# A minibinder for a putative phage DNA methyltransferase

The target is a putative DNA methyltransferase from unclassified Caudoviricetes.

Target sequence: MGKRSDFIRRASDKYLTPFKAVAPIIPFVQHVKTFTEPCAGDGRLVRHFEHFGKRAKRFFDLTPDSLFVARGDALAETYEDVDAVFTNPPWSRPILHAMIVHFVENSKEAWLLFDADWAHTKQSKPFMKWCTDIVPIGRQIWIDETTMAGKDNAAWYRFTRESDGVTRFHEYAR

Starting binder: MSDELLPEVFDPRKDRFVKLDEVDLEILIKEYKKYLNYPPLPEENRKIIVKSYYEEIKRRLAQ

Folding the sequences together gives this model.
Amino acid sequence: MGKRSDFIRRASDKYLTPFKAVAPIIPFVQHVKTFTEPCAGDGRLVRHFEHFGKRAKRFFDLTPDSLFVARGDALAETYEDVDAVFTNPPWSRPILHAMIVHFVENSKEAWLLFDADWAHTKQSKPFMKWCTDIVPIGRQIWIDETTMAGKDNAAWYRFTRESDGVTRFHEYAR
Amino acid sequence: MSDELLPEVFDPRKDRFVKLDEVDLEILIKEYKKYLNYPPLPEENRKIIVKSYYEEIKRRLAQ
């Protein structure tokens, strides 16, 4: 009995990106045709962007839990071959921060979905110079039978090395 | 204990993946067609998915 197979718990953690989470950033990414999702979970986020006409070049997860998602390490890849990275990354601060740096260095732009409170913390300060836009998706977005990582509020954060040093906080569109 | 993942199918009416025997046939056929040529997915994964969907379609059409 080596590894614990907690299917229900892992499935819960990976069902957190509903269709309603993607619609708010569509007006901001009309220039994006192709993307990669390197923390894809069960692949649901990819399908939502595909619904809006975006084309995935690759998608993968370090610990995939479905046949729709390949195994891969977000920190071992580069992303200059697509217009953007779209992902709901791990929210753990060491991993999240490593991913922000990596995507800034290795992509044209990256949109990361994670907890809205991060921007209000001292821990975010070293990374805000690359954050150009924050698009809230609110605390009332129903995540199918689960809650996001102990927080009700999430936001999309846009990171790019091309930042002018100003972060734009957008109003909730719905 | 097997680590083998079983294929599911996306049901857009429910905004989630469901078991193959729970999805409407029309949706299953559409998803089958999607994966006949889907470059982002590794070939080994794609083949398993396509085979599973084909067998379920065949099973339903035999009834």
């Amino acid at each position: 009995m080596g590894k614990r197979s907690d299917f229900i718990r892992r499935a819960s953690d990976k069902y957190l990106t509903p269709f309603k989470a993607v619609a708010p950033i569509i007006p901001f990414v009309q220039h994006v045709k192709t993307f990669t999702e390197p923390c894809a979970g069960d692949g649901r986020l990819v399908r939502h962007f595909e619904h809006f006409g975006k084309r995935a070049k690759r998608f993968f997860d370090l610990t995939p839990d479905s046949l729709f998602v390949a195994r891969g390490d977000a920190l071992a890849e580069t992303y200059e071959d697509v217009d953007a990275v779209f992902t709901n990354p791990p929210w753990s601060r060491p991993i999240l921060h490593a991913m922000i740096v990596h995507f800034v260095e290795n992509s044209k732009e990256a949109w990361l979905l994670f907890d809205a409170d991060w921007a209000h913390t001292k821990q975010s300060k070293p990374f805000m110079k690359w954050c150009t836009d924050i698009v809230p998706i609110g605390r009332q977005i129903w995540i199918d039978e689960t809650t996001m990582a102990g927080k009700d509020n999430a936001a999309w954060y846009r990171f790019t090395r091309e930042s002018d040093g100003v972060t734009r906080f957008h109003e909730y569109a719905r | 204990m097997s680590d083998e993942l079983l294929p599911e199918v996306f049901d857009p009416r429910k905004d989630r993946f469901v078991k193959l025997d729970e999805v409407d046939l029309e949706i299953l056929i559409k998803e089958y067609k999607k994966y006949l040529n889907y470059p982002p997915l590794p070939e080994e994964n794609r083949k398993i998915i396509v085979k599973s969907y084909y067998e379920e379609i065949k099973r339903r059409l035999a009834q």

All structures and outcomes here are computed rather than measured, and real binding may differ.

## Around the target's F19, D42 and R47

Trial 1 introduces M1H and F10V, which are predicted to be strongly damaging relative to the starting binder, the initial reference. Binder M1 has no lasting target contact, while F10, on the first strand, rests against target R47 and H48. The variant cannot be placed reliably. Loss of the broad aromatic ring is the likelier cause, though neither mutation is tested alone.

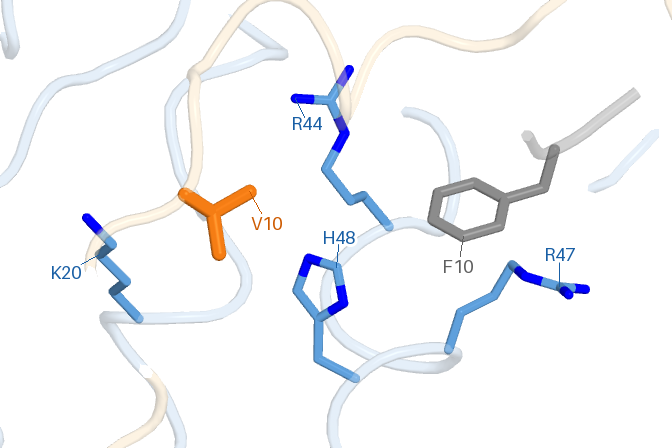
F10V overlaid on the reference pose, with the old side chain gray, the new one orange, and target residues including R47 and H48 blue. Only one of the repeated predictions is pictured each time, with dashes for its possible hydrogen bonds; a bond that most other predictions lack is treated as absent in the text.

Trial 2 combines F10E and D15Y, and the variant is predicted to bind much more weakly. In the reference, binder D15 on the second strand hydrogen-bonds to target H48 and the backbone of F19. The mutations replace this small acid with a bulky ring and the F10 ring with a charge, leaving no convincing binding geometry.

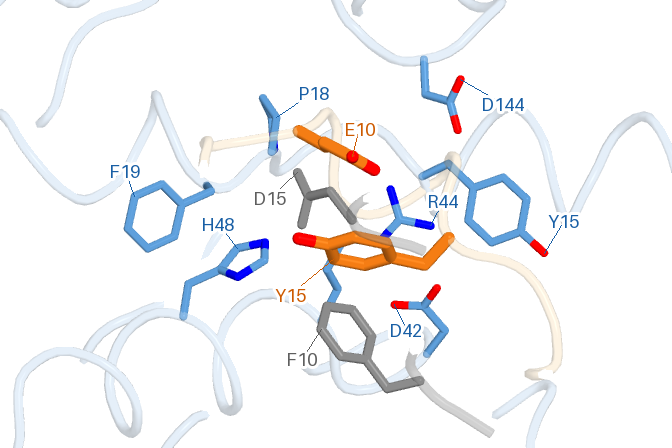
F10E and D15Y overlaid on the reference pose, near target F19, R44 and H48.

Trial 3, E31D with Y53I, is inferior by the score. Binder E31, on the first helix, forms a salt bridge with target R47, and binder Y53, on the second, lies against target F68. Shorter side chains may fail to reach these partners, but the variant's placement is too uncertain to tell.

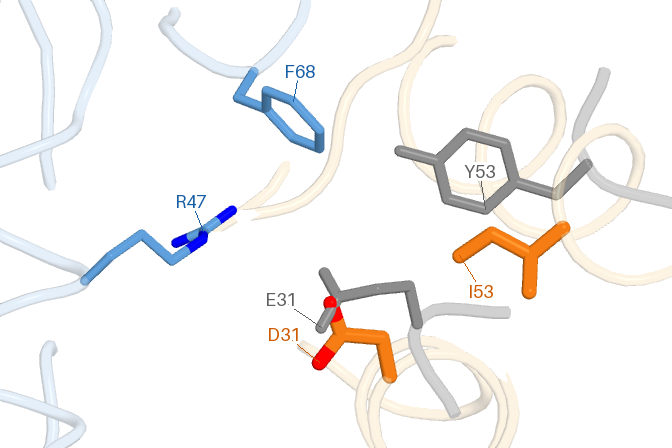
E31D and Y53I with target R47 and F68.

Trial 4 makes D15H and F17Y, a pair predicted to be advantageous. Binder H15 gives up the aspartate's hydrogen bonds and leans on target F19. Binder Y17 keeps the ring's contacts with target D42 and F68, adding packing against R44 and a hydrogen bond to the D42 backbone. Elsewhere, binder Y38 stops packing against target E50. The new hydroxyl plausibly anchors the second strand, although either mutation may contribute. This variant becomes the reference.

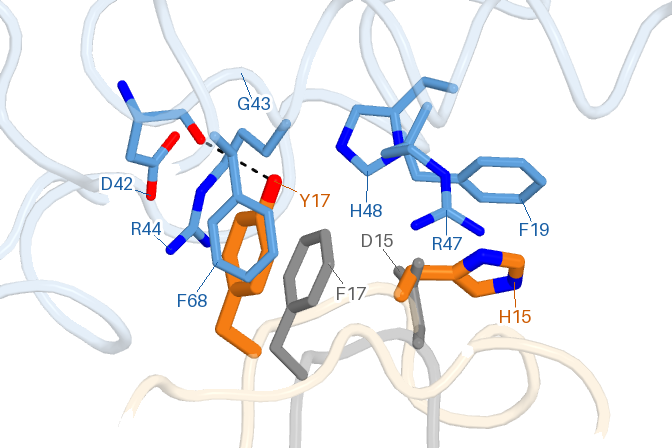
D15H and F17Y among target F19, D42, R44 and F68.

Trial 5 carries Y17F and L20S and is less likely to bind, by the model. Binder F17 still meets target R44 and F68 but loses both the hydrogen bond and the packing with D42. Binder position 20 has no persistent target contact in either form, which points to the missing hydroxyl without excluding an effect on the binder's fold.

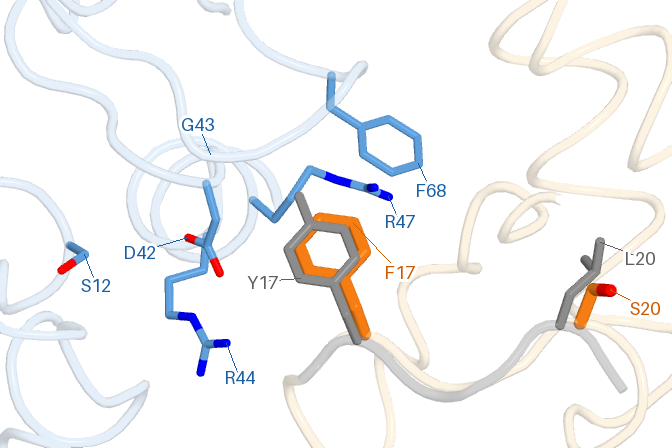
Y17F and L20S, shown with target D42, R44 and F68.

## The target's R47, E50 and their surroundings

In trial 6, H15I and K34E are predicted to be highly deleterious. Binder H15 contacts target F19 in the reference, while binder K34 lies along target R47, despite their like charges, and forms a salt bridge with E50. No dependable pose emerges for the variant. Glutamate at 34 would probably repel target E50, and losing the histidine ring may add to the cost.

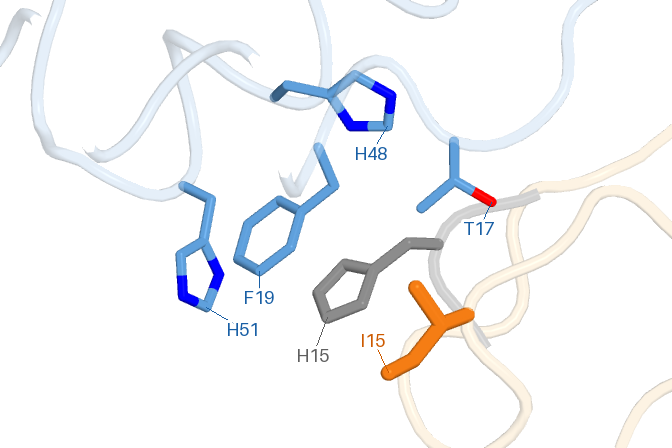
H15I overlaid on the reference pose, beside target F19, H48 and H51.

Trial 7 pairs P7N with E31R, and predicted binding is far weaker. Binder P7 only grazes target L67, whereas E31 supplies the negative partner for target R47. The new contacts are unresolved, but arginine would be expected to turn that attraction into repulsion.

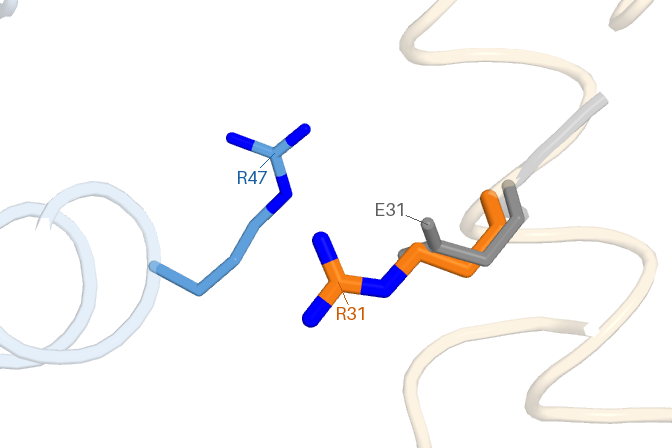
E31R with target R47.

Trial 8, F10L with I48L, is far inferior by the score. In the reference, binder F10 sits against target R47 and binder I48 against target L67. Both replacements are hydrophobic, yet the model finds no trustworthy arrangement. A flat ring may suit the arginine better than leucine does, though the change at 48 could also matter.

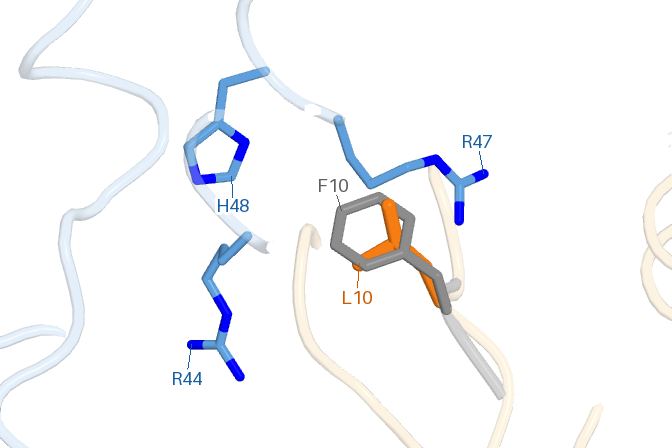
F10L near target R44, R47 and H48.

Trial 9 applies H15D and E31A, which are predicted to be severely damaging. Alanine cannot keep the salt bridge to target R47, aspartate removes the ring lying on target F19, and the binder's position becomes uncertain. Since the starting binder docks with D15, E31A is the stronger suspect.

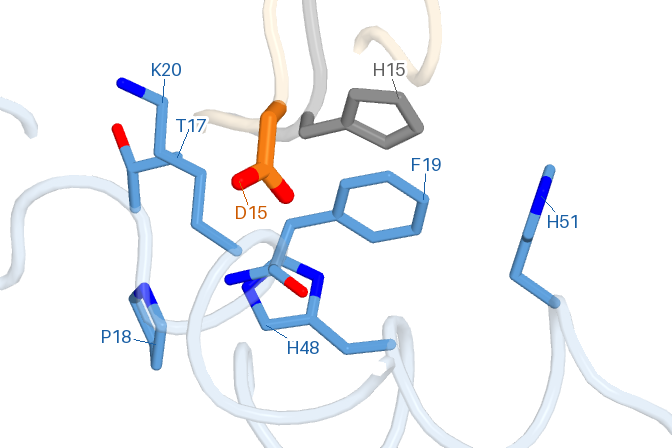
H15D overlaid on the reference pose, near target F19, H48 and H51.

With K34D and Y38F, the trial 10 variant is much less likely to bind, by the model. Both original binder residues engage target E50, K34 through a salt bridge and Y38 through a hydrogen bond, and Y38 also touches target F59. The variant has no reliable pose, perhaps because that glutamate loses both partners and gains an acidic neighbor.

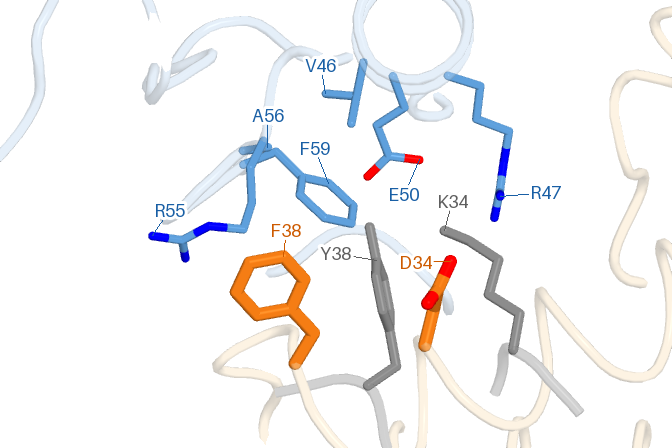
K34D and Y38F with target R47, E50 and F59.

Trial 11 tests E31A and P40S, a combination predicted to be strongly deleterious. The bridge to target R47 is again removed, along with the binder proline that rests on target F59, and the complex is poorly defined. The repeated result with E31A suggests that the charge matters, although serine may also loosen the binder's loop.

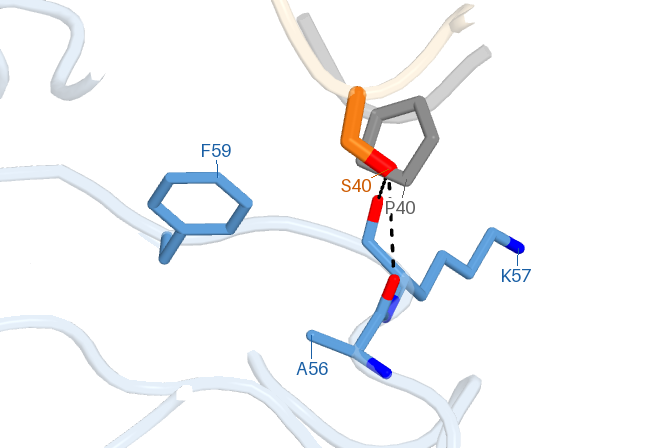
P40S beside target A56, K57 and F59.

## The target loop at L67 and F68

Trial 12 introduces M1W and S2H, and the variant is predicted to bind more weakly. Neither original binder residue holds a steady contact. W1 now reaches target L67, while H2 stays free. The contacts do not explain the decline, but they show that an added hydrophobic contact need not improve a design.

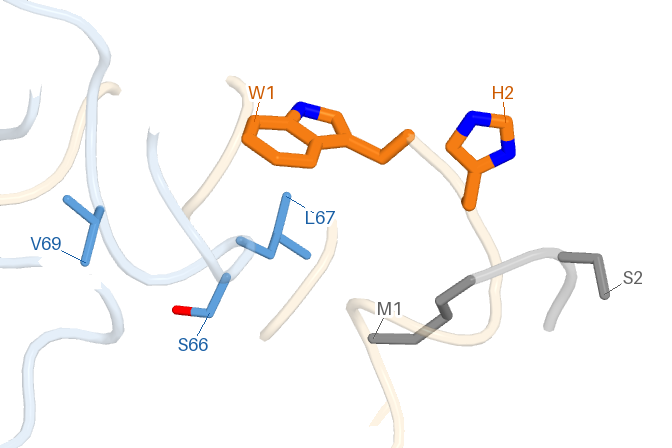
M1W and S2H near target S66, L67 and V69, with the old binder overlaid on the new pose.

Trial 13 introduces E8D and L41I, and the variant is predicted to bind much more tightly. Before and after, binder residue 8 only brushes target F68 and residue 41 packs against it. The differences lie elsewhere: binder Y35 regains a hydrogen bond to target R47 seen in the starting design, and binder N45 gains packing against target L67. Binder I48 and Y53 lose their contacts with target L67 and F68, respectively. Isoleucine branches closer to the backbone than leucine and may subtly reseat the loop, but its effect is not separated from that of E8D. Both mutations enter the reference.

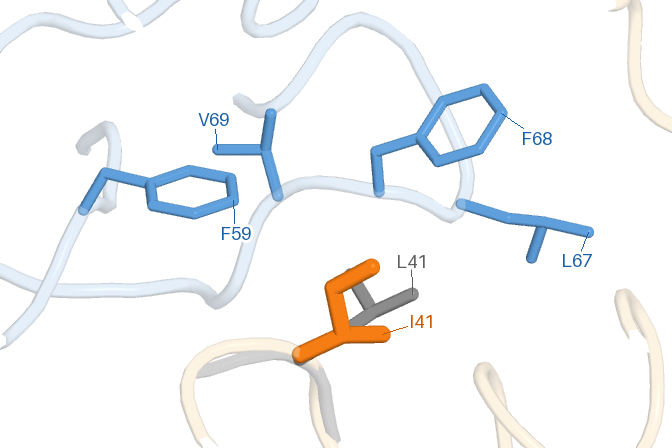
L41I among target F59, L67, F68 and V69.

Trial 14, Y17F with Y35V, is inferior by the score. Both binder positions still touch target F68, but the hydrogen bonds from Y17 to the target's D42 backbone and from Y35 to its R47 disappear. Binder F10 also loses contact with target H48. Gains elsewhere, including a salt bridge from binder R16 to target E145, apparently do not compensate. As in trial 5, the result suggests that tyrosine offers more here than packing alone.

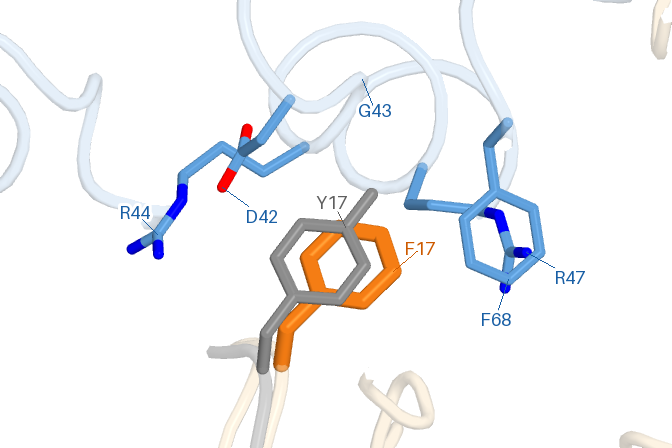
Y17F with target D42, R44, R47 and F68.

In trial 15, R16M and I41V are predicted to be neutral. Binder R16 has no stable target partner, and M16 only skims target R44. Binder V41 keeps the contact with target F68, while binder I48 regains target L67 and binder F10 loses target H48. Valine branches as isoleucine does, which may explain the tolerance. The reference is unchanged.

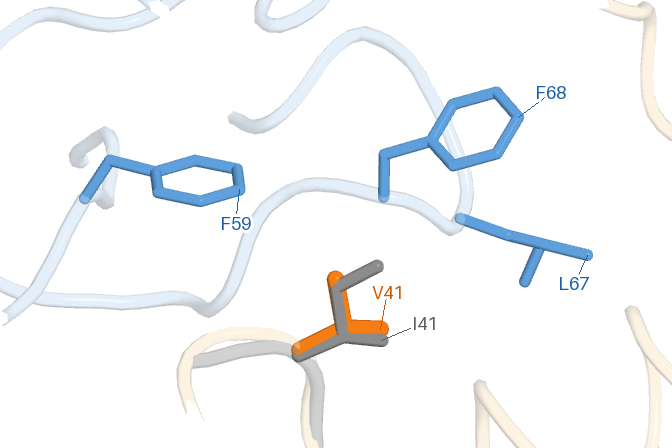
I41V beside target F59, L67 and F68.

Trial 16 makes N45F and I49V, which are predicted to be very damaging. On the binder's second helix, N45 touches target L67 and hydrogen-bonds to its backbone, while I49 covers target L67 and F68. The variant cannot be positioned with confidence. Phenylalanine's side chain cannot make that bond and may crowd the loop, and valine offers less packing surface.

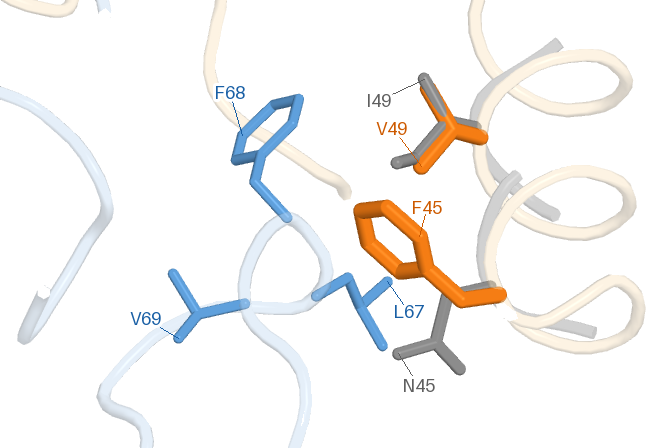
N45F and I49V overlaid on the reference pose, near target L67, F68 and V69.

## The whole interface

The best design comes from trial 13. It carries E8D, D15H, F17Y and L41I, has a confidently modelled interface, and is far superior to the start by the score.

Final binder: MSDELLPDVFDPRKHRYVKLDEVDLEILIKEYKKYLNYPPIPEENRKIIVKSYYEEIKRRLAQ

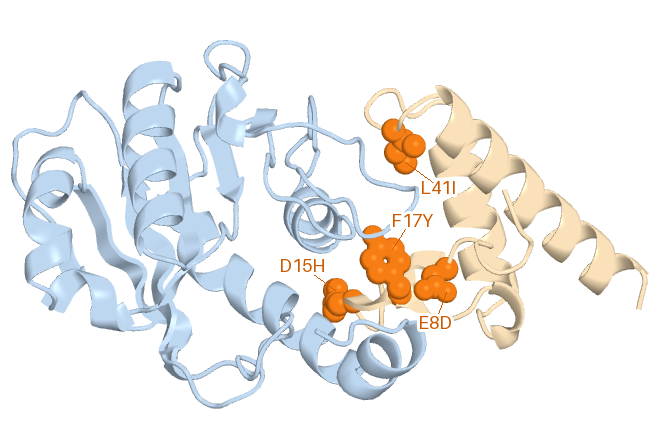
The final complex, with the target pale blue, the binder pale orange and the side chains that differ from the start as orange spheres.

Because every trial changes a pair of residues, preferences at single positions remain inferences. On the binder's strands, the predictions favor rings: F10 against target R47 and H48, H15 against target F19 and H51, and Y17 against target R44 and F68, with a hydrogen bond to the D42 backbone.

Around the target's charged helix, they favor complementary partners with enough reach. Binder E31 and Y35 hold target R47, while binder K34 and Y38 hold target E50.

On the target's loops, they favor compact hydrophobic side chains: binder P40 on target F59, P42 on target A70, isoleucine or valine at 41 on target F68, and I49 on target L67 and F68. Binder N45 adds a small polar link to the target's L67 backbone.

The predictions argue against replacing the binder's ring at 10, shortening, removing or reversing the acid at 31, and placing an acid at 34. They also disfavor stripping the hydroxyls from the interface tyrosines and putting a bulky hydrophobic residue at 45.